# Shaping a nanobody against a DUF3224 domain

A methionine sits on one of the β-strands of this target, offering a flexible, nonpolar side chain amid glycines, valines and small polar residues. The target is a DUF3224 domain-containing protein from Sphingomonadaceae, and the binder is a nanobody. All structures and binding effects described here were computed, and none has been tested at the bench.

Target sequence: MTVAVKGVLGADEALSGSLTQYSDGGTIELFGGARTHCVGSFTYKRGAKDALFGRGMLVCDDRRSGPFSFALKGMKHGSGTGTLSGQPYSFTF

Starting nanobody: QVQLQESGGGLVQPGGSLRLSCAASGFTVSHFIMSWVRQAPGEGREWVSSIIGPGARTYYADSVKGRFTIARDNVKNTLYLLMDSLKSDDTAVYYCARMAGFDPTTAYSWGQGTQVTVSS

Computed backbone of the complex, before any changes:
Amino acid sequence: MTVAVKGVLGADEALSGSLTQYSDGGTIELFGGARTHCVGSFTYKRGAKDALFGRGMLVCDDRRSGPFSFALKGMKHGSGTGTLSGQPYSFTF
Amino acid sequence: QVQLQESGGGLVQPGGSLRLSCAASGFTVSHFIMSWVRQAPGEGREWVSSIIGPGARTYYADSVKGRFTIARDNVKNTLYLLMDSLKSDDTAVYYCARMAGFDPTTAYSWGQGTQVTVSS
């Protein structure tokens, strides 16, 4: 199951891409400016009250990398945050 | 349950080639960052190569770029490392890992390892 992703890296770099969910985890792909093309993978973790989260690492063609996490809101929606070499980003889907 | 089983290691002369295999069960290799990591005697673990995503994007440590090729077979659920132009410095135990990133400390699962020895 693949859904569109939108987000922002730092103050104003728009991100777009896709998040693909499988039963055992999934992948995310994000595009930003000319040098920003990143992919990542994640696994699911359960939180309090059976809340479901994704956690993983994003890595980019220019070697920026960092952790991310997201919370699901139903099967097809959610929001998340991460860092790329210390620069924060956020996304929704 | 997640399992990773490496094979294909052995003794090889400098300049030689080997193909390592990693059979995976309990998860689908194409859904995750899959990596090869190596550990020489008395050394820490060194990331070697990774493959990620539906597009099969590949990444290599500078020390192996141009000589090693990571690949996967999604039908067999198997990860490969094709090693060419082997050098004595490549001597190590090679591990297959499911990782969150490129740092070995982010690994979720490890295989048992397969020994590669490059010696004349």

Residues are numbered sequentially along each chain, without an antibody numbering scheme. In the starting model, CDR1 lay against the target's Y22–G25 loop and S41, CDR2 covered the area around target V39, and CDR3 reached target M57 and V59.

## Trial 1: H31→R

H31 in CDR1 rested on target Y22 and hydrogen-bonded to target D24. With arginine there, the design ranked worse than the starting nanobody, which remained the baseline. The variant could not be placed reliably on the target, leaving no contacts to explain the result.

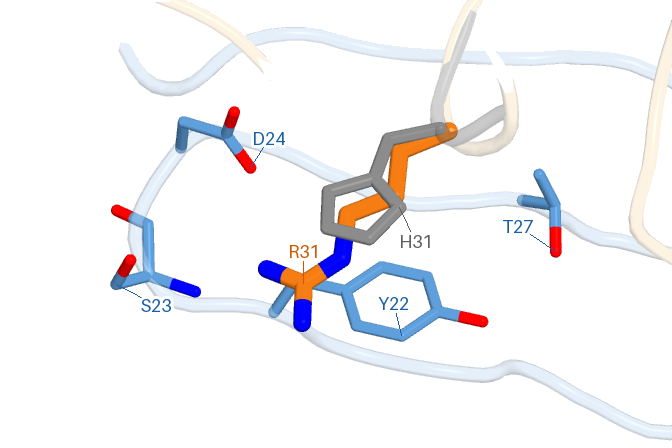
H31→R overlaid on the earlier pose near target Y22 and D24, with the old side chain in gray, the new one in orange and target residues in blue. Each close-up shows one of several predicted models, with close polar atoms joined by dashes; the text counts only contacts that most of the models share.

## Trial 2: F32→V

The neighbouring CDR1 residue, F32, lay against target D24, G25 and T43. Valine ranked about the same, and the baseline was unchanged.

The smaller side chain only grazed target T27, and the nanobody shifted. Binder I33 gained contact with target G40, while the binder lost its T28 hydrogen bond, P54 packing and R57 salt bridge. The contacts do not explain why these losses cost so little.

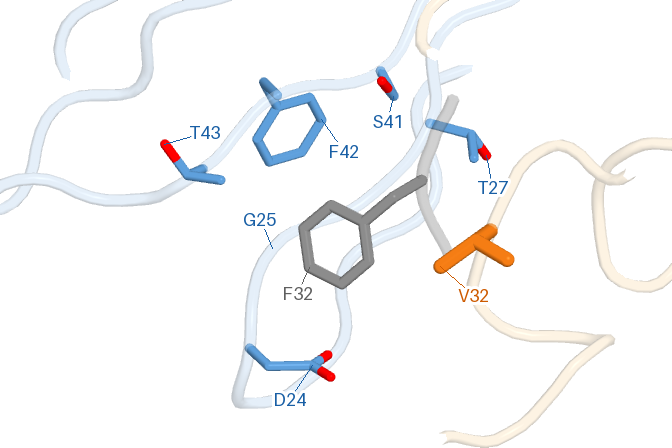
F32→V beside target D24, G25, T27 and T43.

## Trial 3: A100→F

A100 in CDR3 touched target M57, and their backbones shared a hydrogen bond. The predicted effect of phenylalanine was neutral, so alanine stayed. F100 contacted target G56 as well as M57 but lacked the hydrogen bond, and the gain and loss may have cancelled.

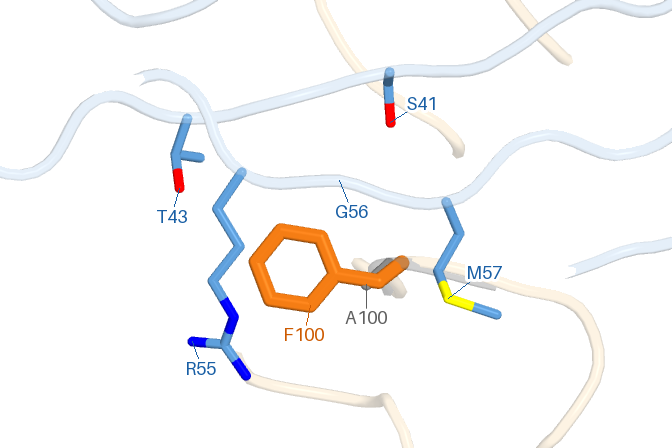
A100→F near target R55, G56 and M57.

## Trial 4: Y59→F/M99→D

Y59 in CDR2 leaned on target V59, while M99 in CDR3 just brushed target S41. Together the mutations outperformed the baseline in silico, and both were carried forward.

F59 now lay against target H37, and D99 hydrogen-bonded to target S41. Binder F32 also reached that serine, although binder P54 left target T27. Either the new hydrogen bond or the less polar ring could have helped, and the trial did not separate them.

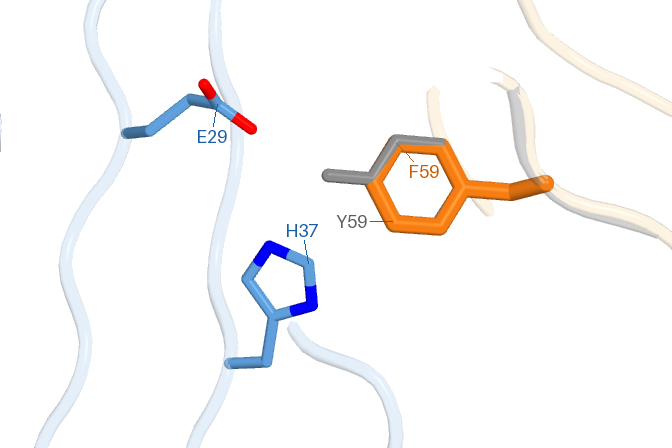
Y59→F near target E29 and H37, with the old binder overlaid on the new pose.

## Trial 5: F102→R

In the new baseline, F102 of CDR3 covered target V59, C60 and D61. The modelled interface deteriorated with arginine, and the mutation was dropped.

R102 formed a salt bridge and a hydrogen bond with target D61, and binder R57 gained a hydrogen bond to target H37. However, R102 gave up target V59 and C60 and brought its positive charge close to target R63. Lost nonpolar packing and repulsion probably outweighed the new bonds.

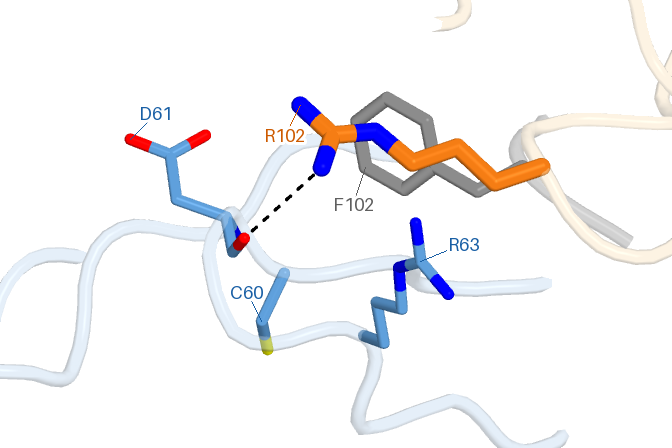
F102→R near target C60, D61 and R63, with the old binder overlaid on the new pose.

## Trial 6: D99→F

D99 in CDR3 met the target through its hydrogen bond to S41. Phenylalanine made the nanobody more likely to bind, by the model, and this design became the baseline.

The ring spread across target S41, F42 and T43, and binder F32 gained contact with target F42 too. Covering this stretch of strand was apparently worth more than one hydrogen bond, perhaps because a carboxylate is costly to remove from water.

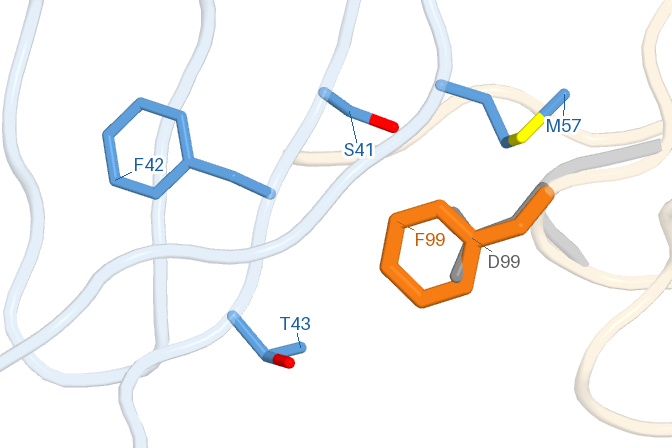
D99→F beside target S41, F42, T43 and M57, with the old binder overlaid on the new pose.

## Trial 7: I33→L

I33 in CDR1 contacted target G40 and M57, with its backbone hydrogen-bonded to target S41. Leucine ranked far better and joined the baseline.

L33 kept the hydrogen bond and spanned target M57 and V59. Around it, binder I52 picked up target G40 and binder F99 extended to target G56 and M57, while binder T106 drew back from the methionine. Leucine matches isoleucine in size but branches one carbon farther from the backbone, which likely let these nonpolar side chains fit together more closely.

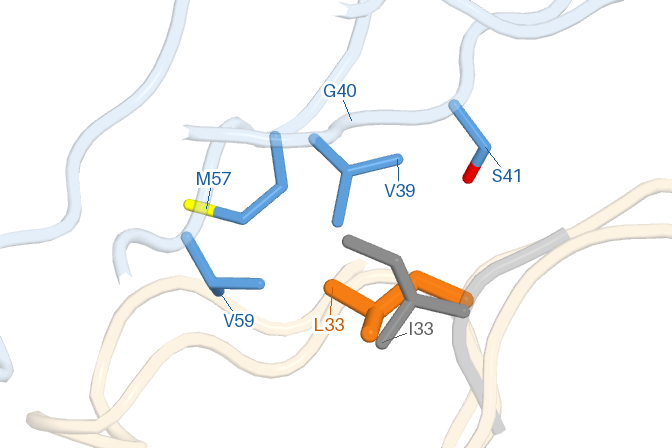
I33→L among target G40, S41, M57 and V59.

## Trial 8: F102→W

F102 in CDR3 now lay against target V59, R63 and S65, its backbone hydrogen-bonded to that serine. Tryptophan underperformed in silico and was not kept.

W102 touched the same residues but hydrogen-bonded to the backbone of target R63 instead. Binder L33 and F99 both lost target M57, which binder T106 took up, and F99 also left target G56. The larger ring seems to have disturbed the neighbouring packing.

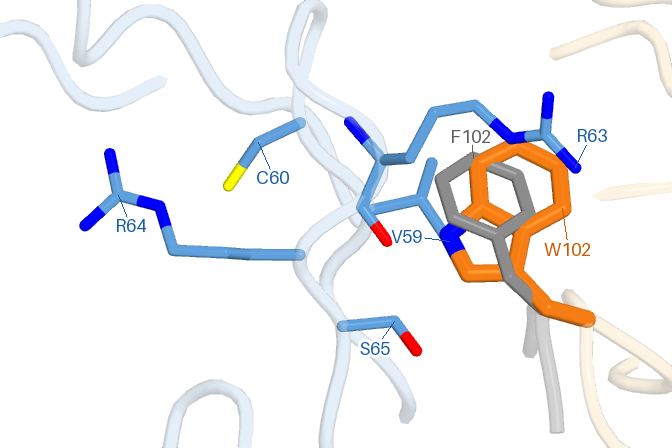
F102→W beside target V59, R63 and S65.

## Trial 9: H31→R/F99→D

H31 in CDR1 contacted target Y22 and hydrogen-bonded to target D24, while F99 in CDR3 covered target S41–T43, G56 and M57. The predicted effect was strongly negative, and the baseline stood.

R31 made a salt bridge with target D24, but D99 scarcely reached target S41 and M57. Binder T28 lost its hydrogen bond, and binder F32 lost target G25 and F42. Both arginine at 31 and aspartate at 99 had fared worse than the baseline's residues in earlier single comparisons, so each plausibly contributed.

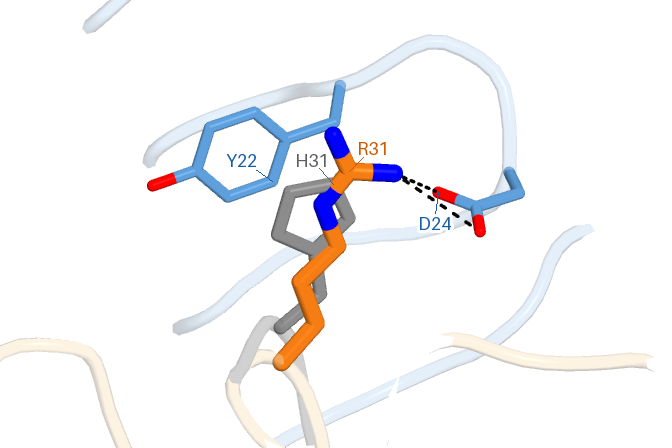
H31→R next to target Y22 and D24.

## Trial 10: D103→N

D103 in CDR3 made only glancing contact with target S65. The asparagine variant ranked worse and was set aside. N103 had no persistent target contact, a change too small to explain the result, though the lost charge may have mattered to the loop's shape or electrostatics.

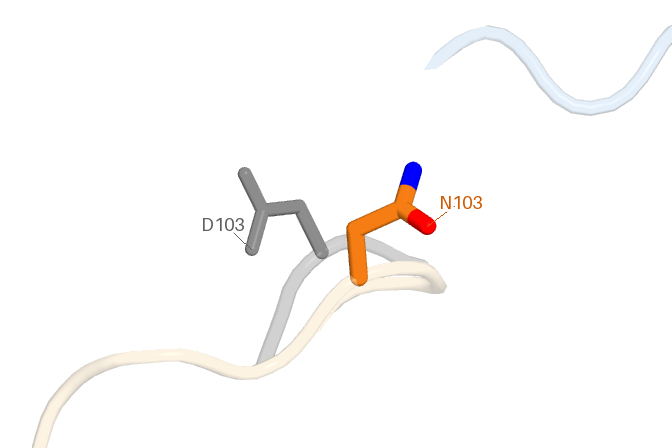
D103→N, with no target residue close enough to be drawn.

## Trial 11: T106→I

T106 in CDR3 sat at the fringe of target M57. By the model, isoleucine left the nanobody less likely to bind, so threonine was retained. I106 did settle against the methionine, and the contacts offer no clear cause for the decline. Extra nonpolar contact alone was evidently not enough.

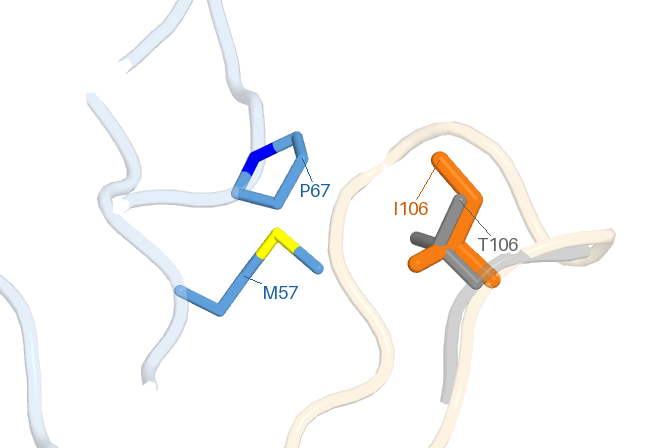
T106→I near target M57 and P67.

## Trial 12: F102→Q

Glutamine replaced the CDR3 ring that lay on target V59, R63 and S65. The modelled interface deteriorated sharply, and F102 stayed.

Q102 held only target R63, without the backbone hydrogen bond to target S65, and binder framework residue W47 lost its contact with that arginine. A flexible, polar side chain was probably a poor substitute for a flat, nonpolar face next to the target's valine.

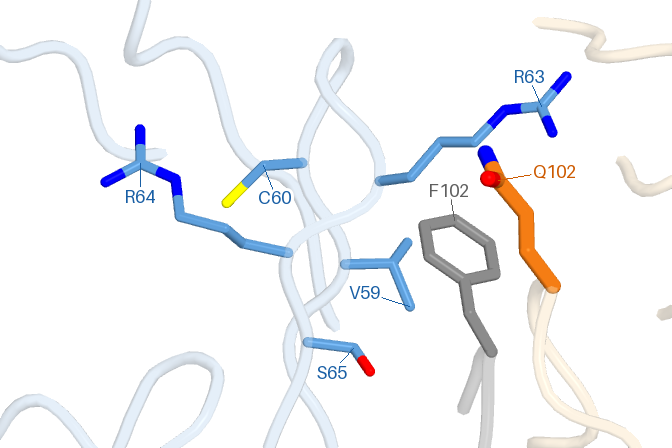
F102→Q near target V59, R63 and S65.

## Trial 13: I52→K

I52 in CDR2 rested along target V39, G40 and S41. Lysine ranked far worse and was discarded.

K52 kept target V39, touched target T27 and formed a salt bridge with target E29, but left the glycine and serine. Binder F32 lost target F42, binder L33 lost target M57, and binder D62 lost its salt bridge to target R63. Glycine leaves a strand's backbone exposed, and a compact nonpolar side chain probably covered it better than a long, charged one.

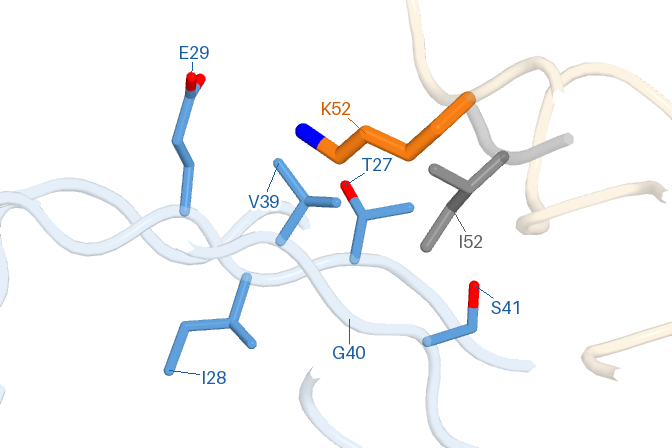
I52→K among target T27, E29, V39, G40 and S41.

## Trial 14: T28→S/Y108→L

T28 in CDR1 hydrogen-bonded through its backbone to target D24, and Y108 in CDR3 skimmed target R55, G56 and P67. The pair underperformed the baseline in silico, and neither was kept.

S28 preserved the hydrogen bond, L108 had no lasting target contact, and binder T106 moved onto target M57. Losing the tyrosine's light contacts may have mattered, but neither mutation was tested alone.

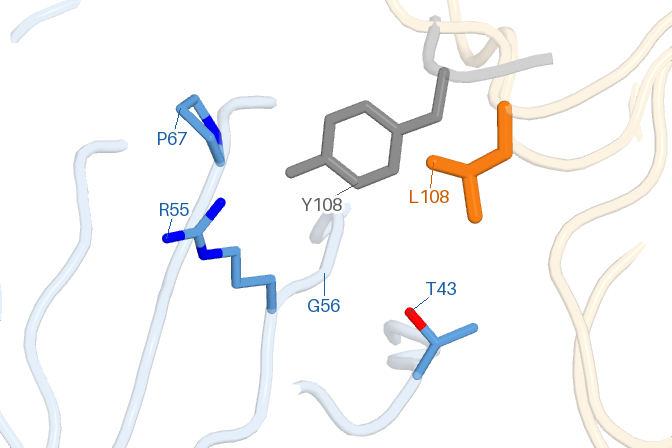
Y108→L near target T43, R55, G56 and P67.

## Trial 15: T28→Y/F102→W

This trial changed both the CDR1 threonine bonded to target D24 and the CDR3 phenylalanine on target V59, R63 and S65. The variant was much less likely to bind, by the model, and the baseline held.

Y28 retained the backbone hydrogen bond. W102 added target C60 and bonded to the backbone of target R64 in place of the S65 bond, while binder T106 again met target M57. Tryptophan alone had cost less on this baseline, suggesting that tyrosine added a penalty, although its contacts do not show why.

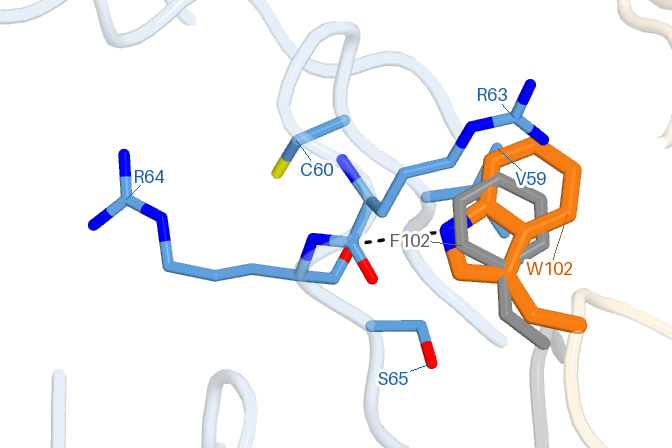
F102→W beside target V59, C60, R63, R64 and S65.

## Trial 16: L33→S

L33 in CDR1 bridged target M57 and V59, with a backbone hydrogen bond to target S41. Serine had a large negative predicted effect, so leucine remained.

S33 kept that bond and added another to target S41, but the nonpolar packing disappeared. Binder I52 lost target G40, binder F99 lost target G56, and binder F102 lost its hydrogen bond to target S65. Leucine thus appeared to support contacts in both other CDRs.

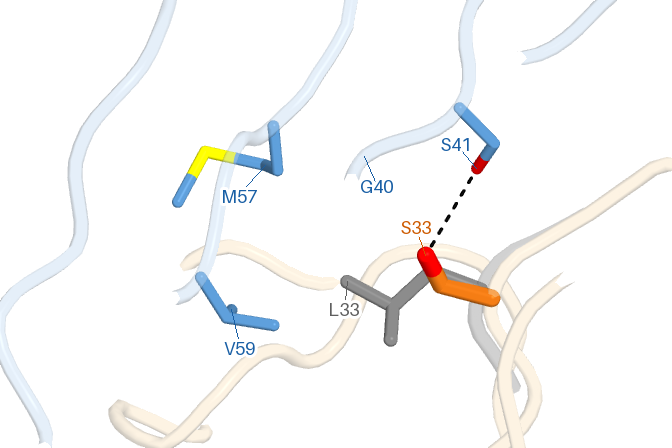
L33→S among target G40, S41, M57 and V59.

## Trial 17: Y108→E

Y108 in CDR3 lay lightly against target R55, G56 and P67. Glutamate ranked worse and was not adopted. E108 only brushed target R55 and formed no salt bridge, while binder T106 gained contact with target M57. An opposite charge nearby apparently did not compensate for the missing ring.

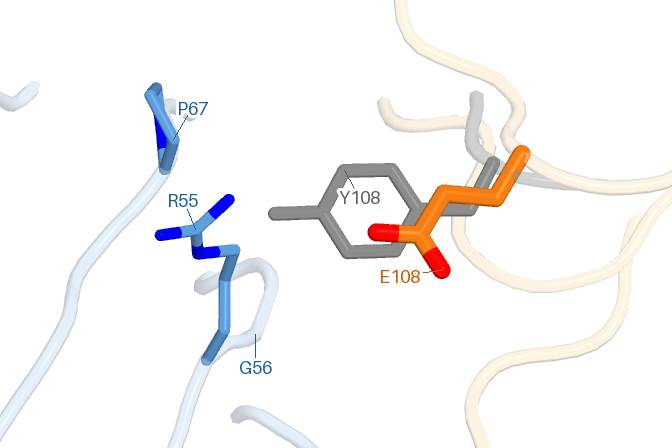
Y108→E near target R55, G56 and P67.

## The resulting design

The best design came from trial 7 and carried I33→L/Y59→F/M99→F relative to the start. It ranked far better than the starting nanobody, and its interface was predicted with confidence.

Final nanobody: QVQLQESGGGLVQPGGSLRLSCAASGFTVSHFLMSWVRQAPGEGREWVSSIIGPGARTFYADSVKGRFTIARDNVKNTLYLLMDSLKSDDTAVYYCARFAGFDPTTAYSWGQGTQVTVSS

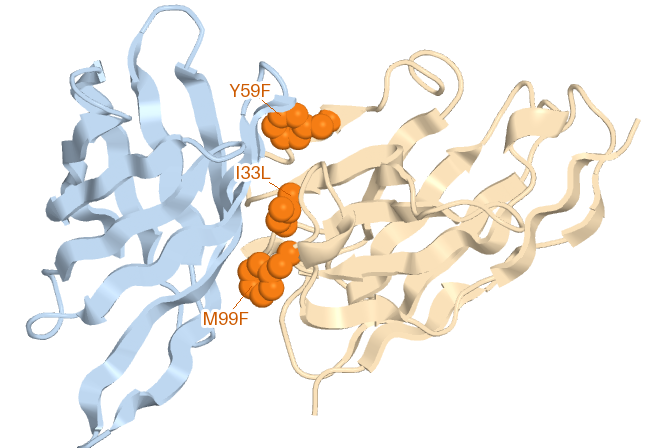
The final complex, with the target in pale blue, the binder in pale orange and the side chains of I33→L/Y59→F/M99→F as orange spheres.

## What this target wants from a binder

The predictions favored closely fitted nonpolar side chains over the target's V39–T43 and G56–V59 strands. On the binder, that meant leucine at 33 across target M57 and V59, phenylalanine at 99 over target S41–T43 and M57, and isoleucine at 52 over target G40. At 102, phenylalanine was preferred to larger, polar and charged alternatives. Binder F59 ended up on target V39 and V59, although its own contribution was never isolated.

Polar contacts surrounded this patch in the model. Binder T28 and H31 bonded to target D24, with binder F32 packed alongside, and the binder backbone at 33 and 102 bonded to target S41 and S65. Binder R57 paired with target D61, while framework residues W47, Y60 and D62 engaged target R63.

The predictions disfavored exchanging packing for a new salt bridge or hydrogen bond at binder positions 33, 52 and 102, or putting aspartate in place of F99. They also favored keeping H31 and the peripheral D103, T106 and Y108. More bulk brought no benefit at 100, 102 or 106, so the shape of a nonpolar side chain appeared to matter more than its size.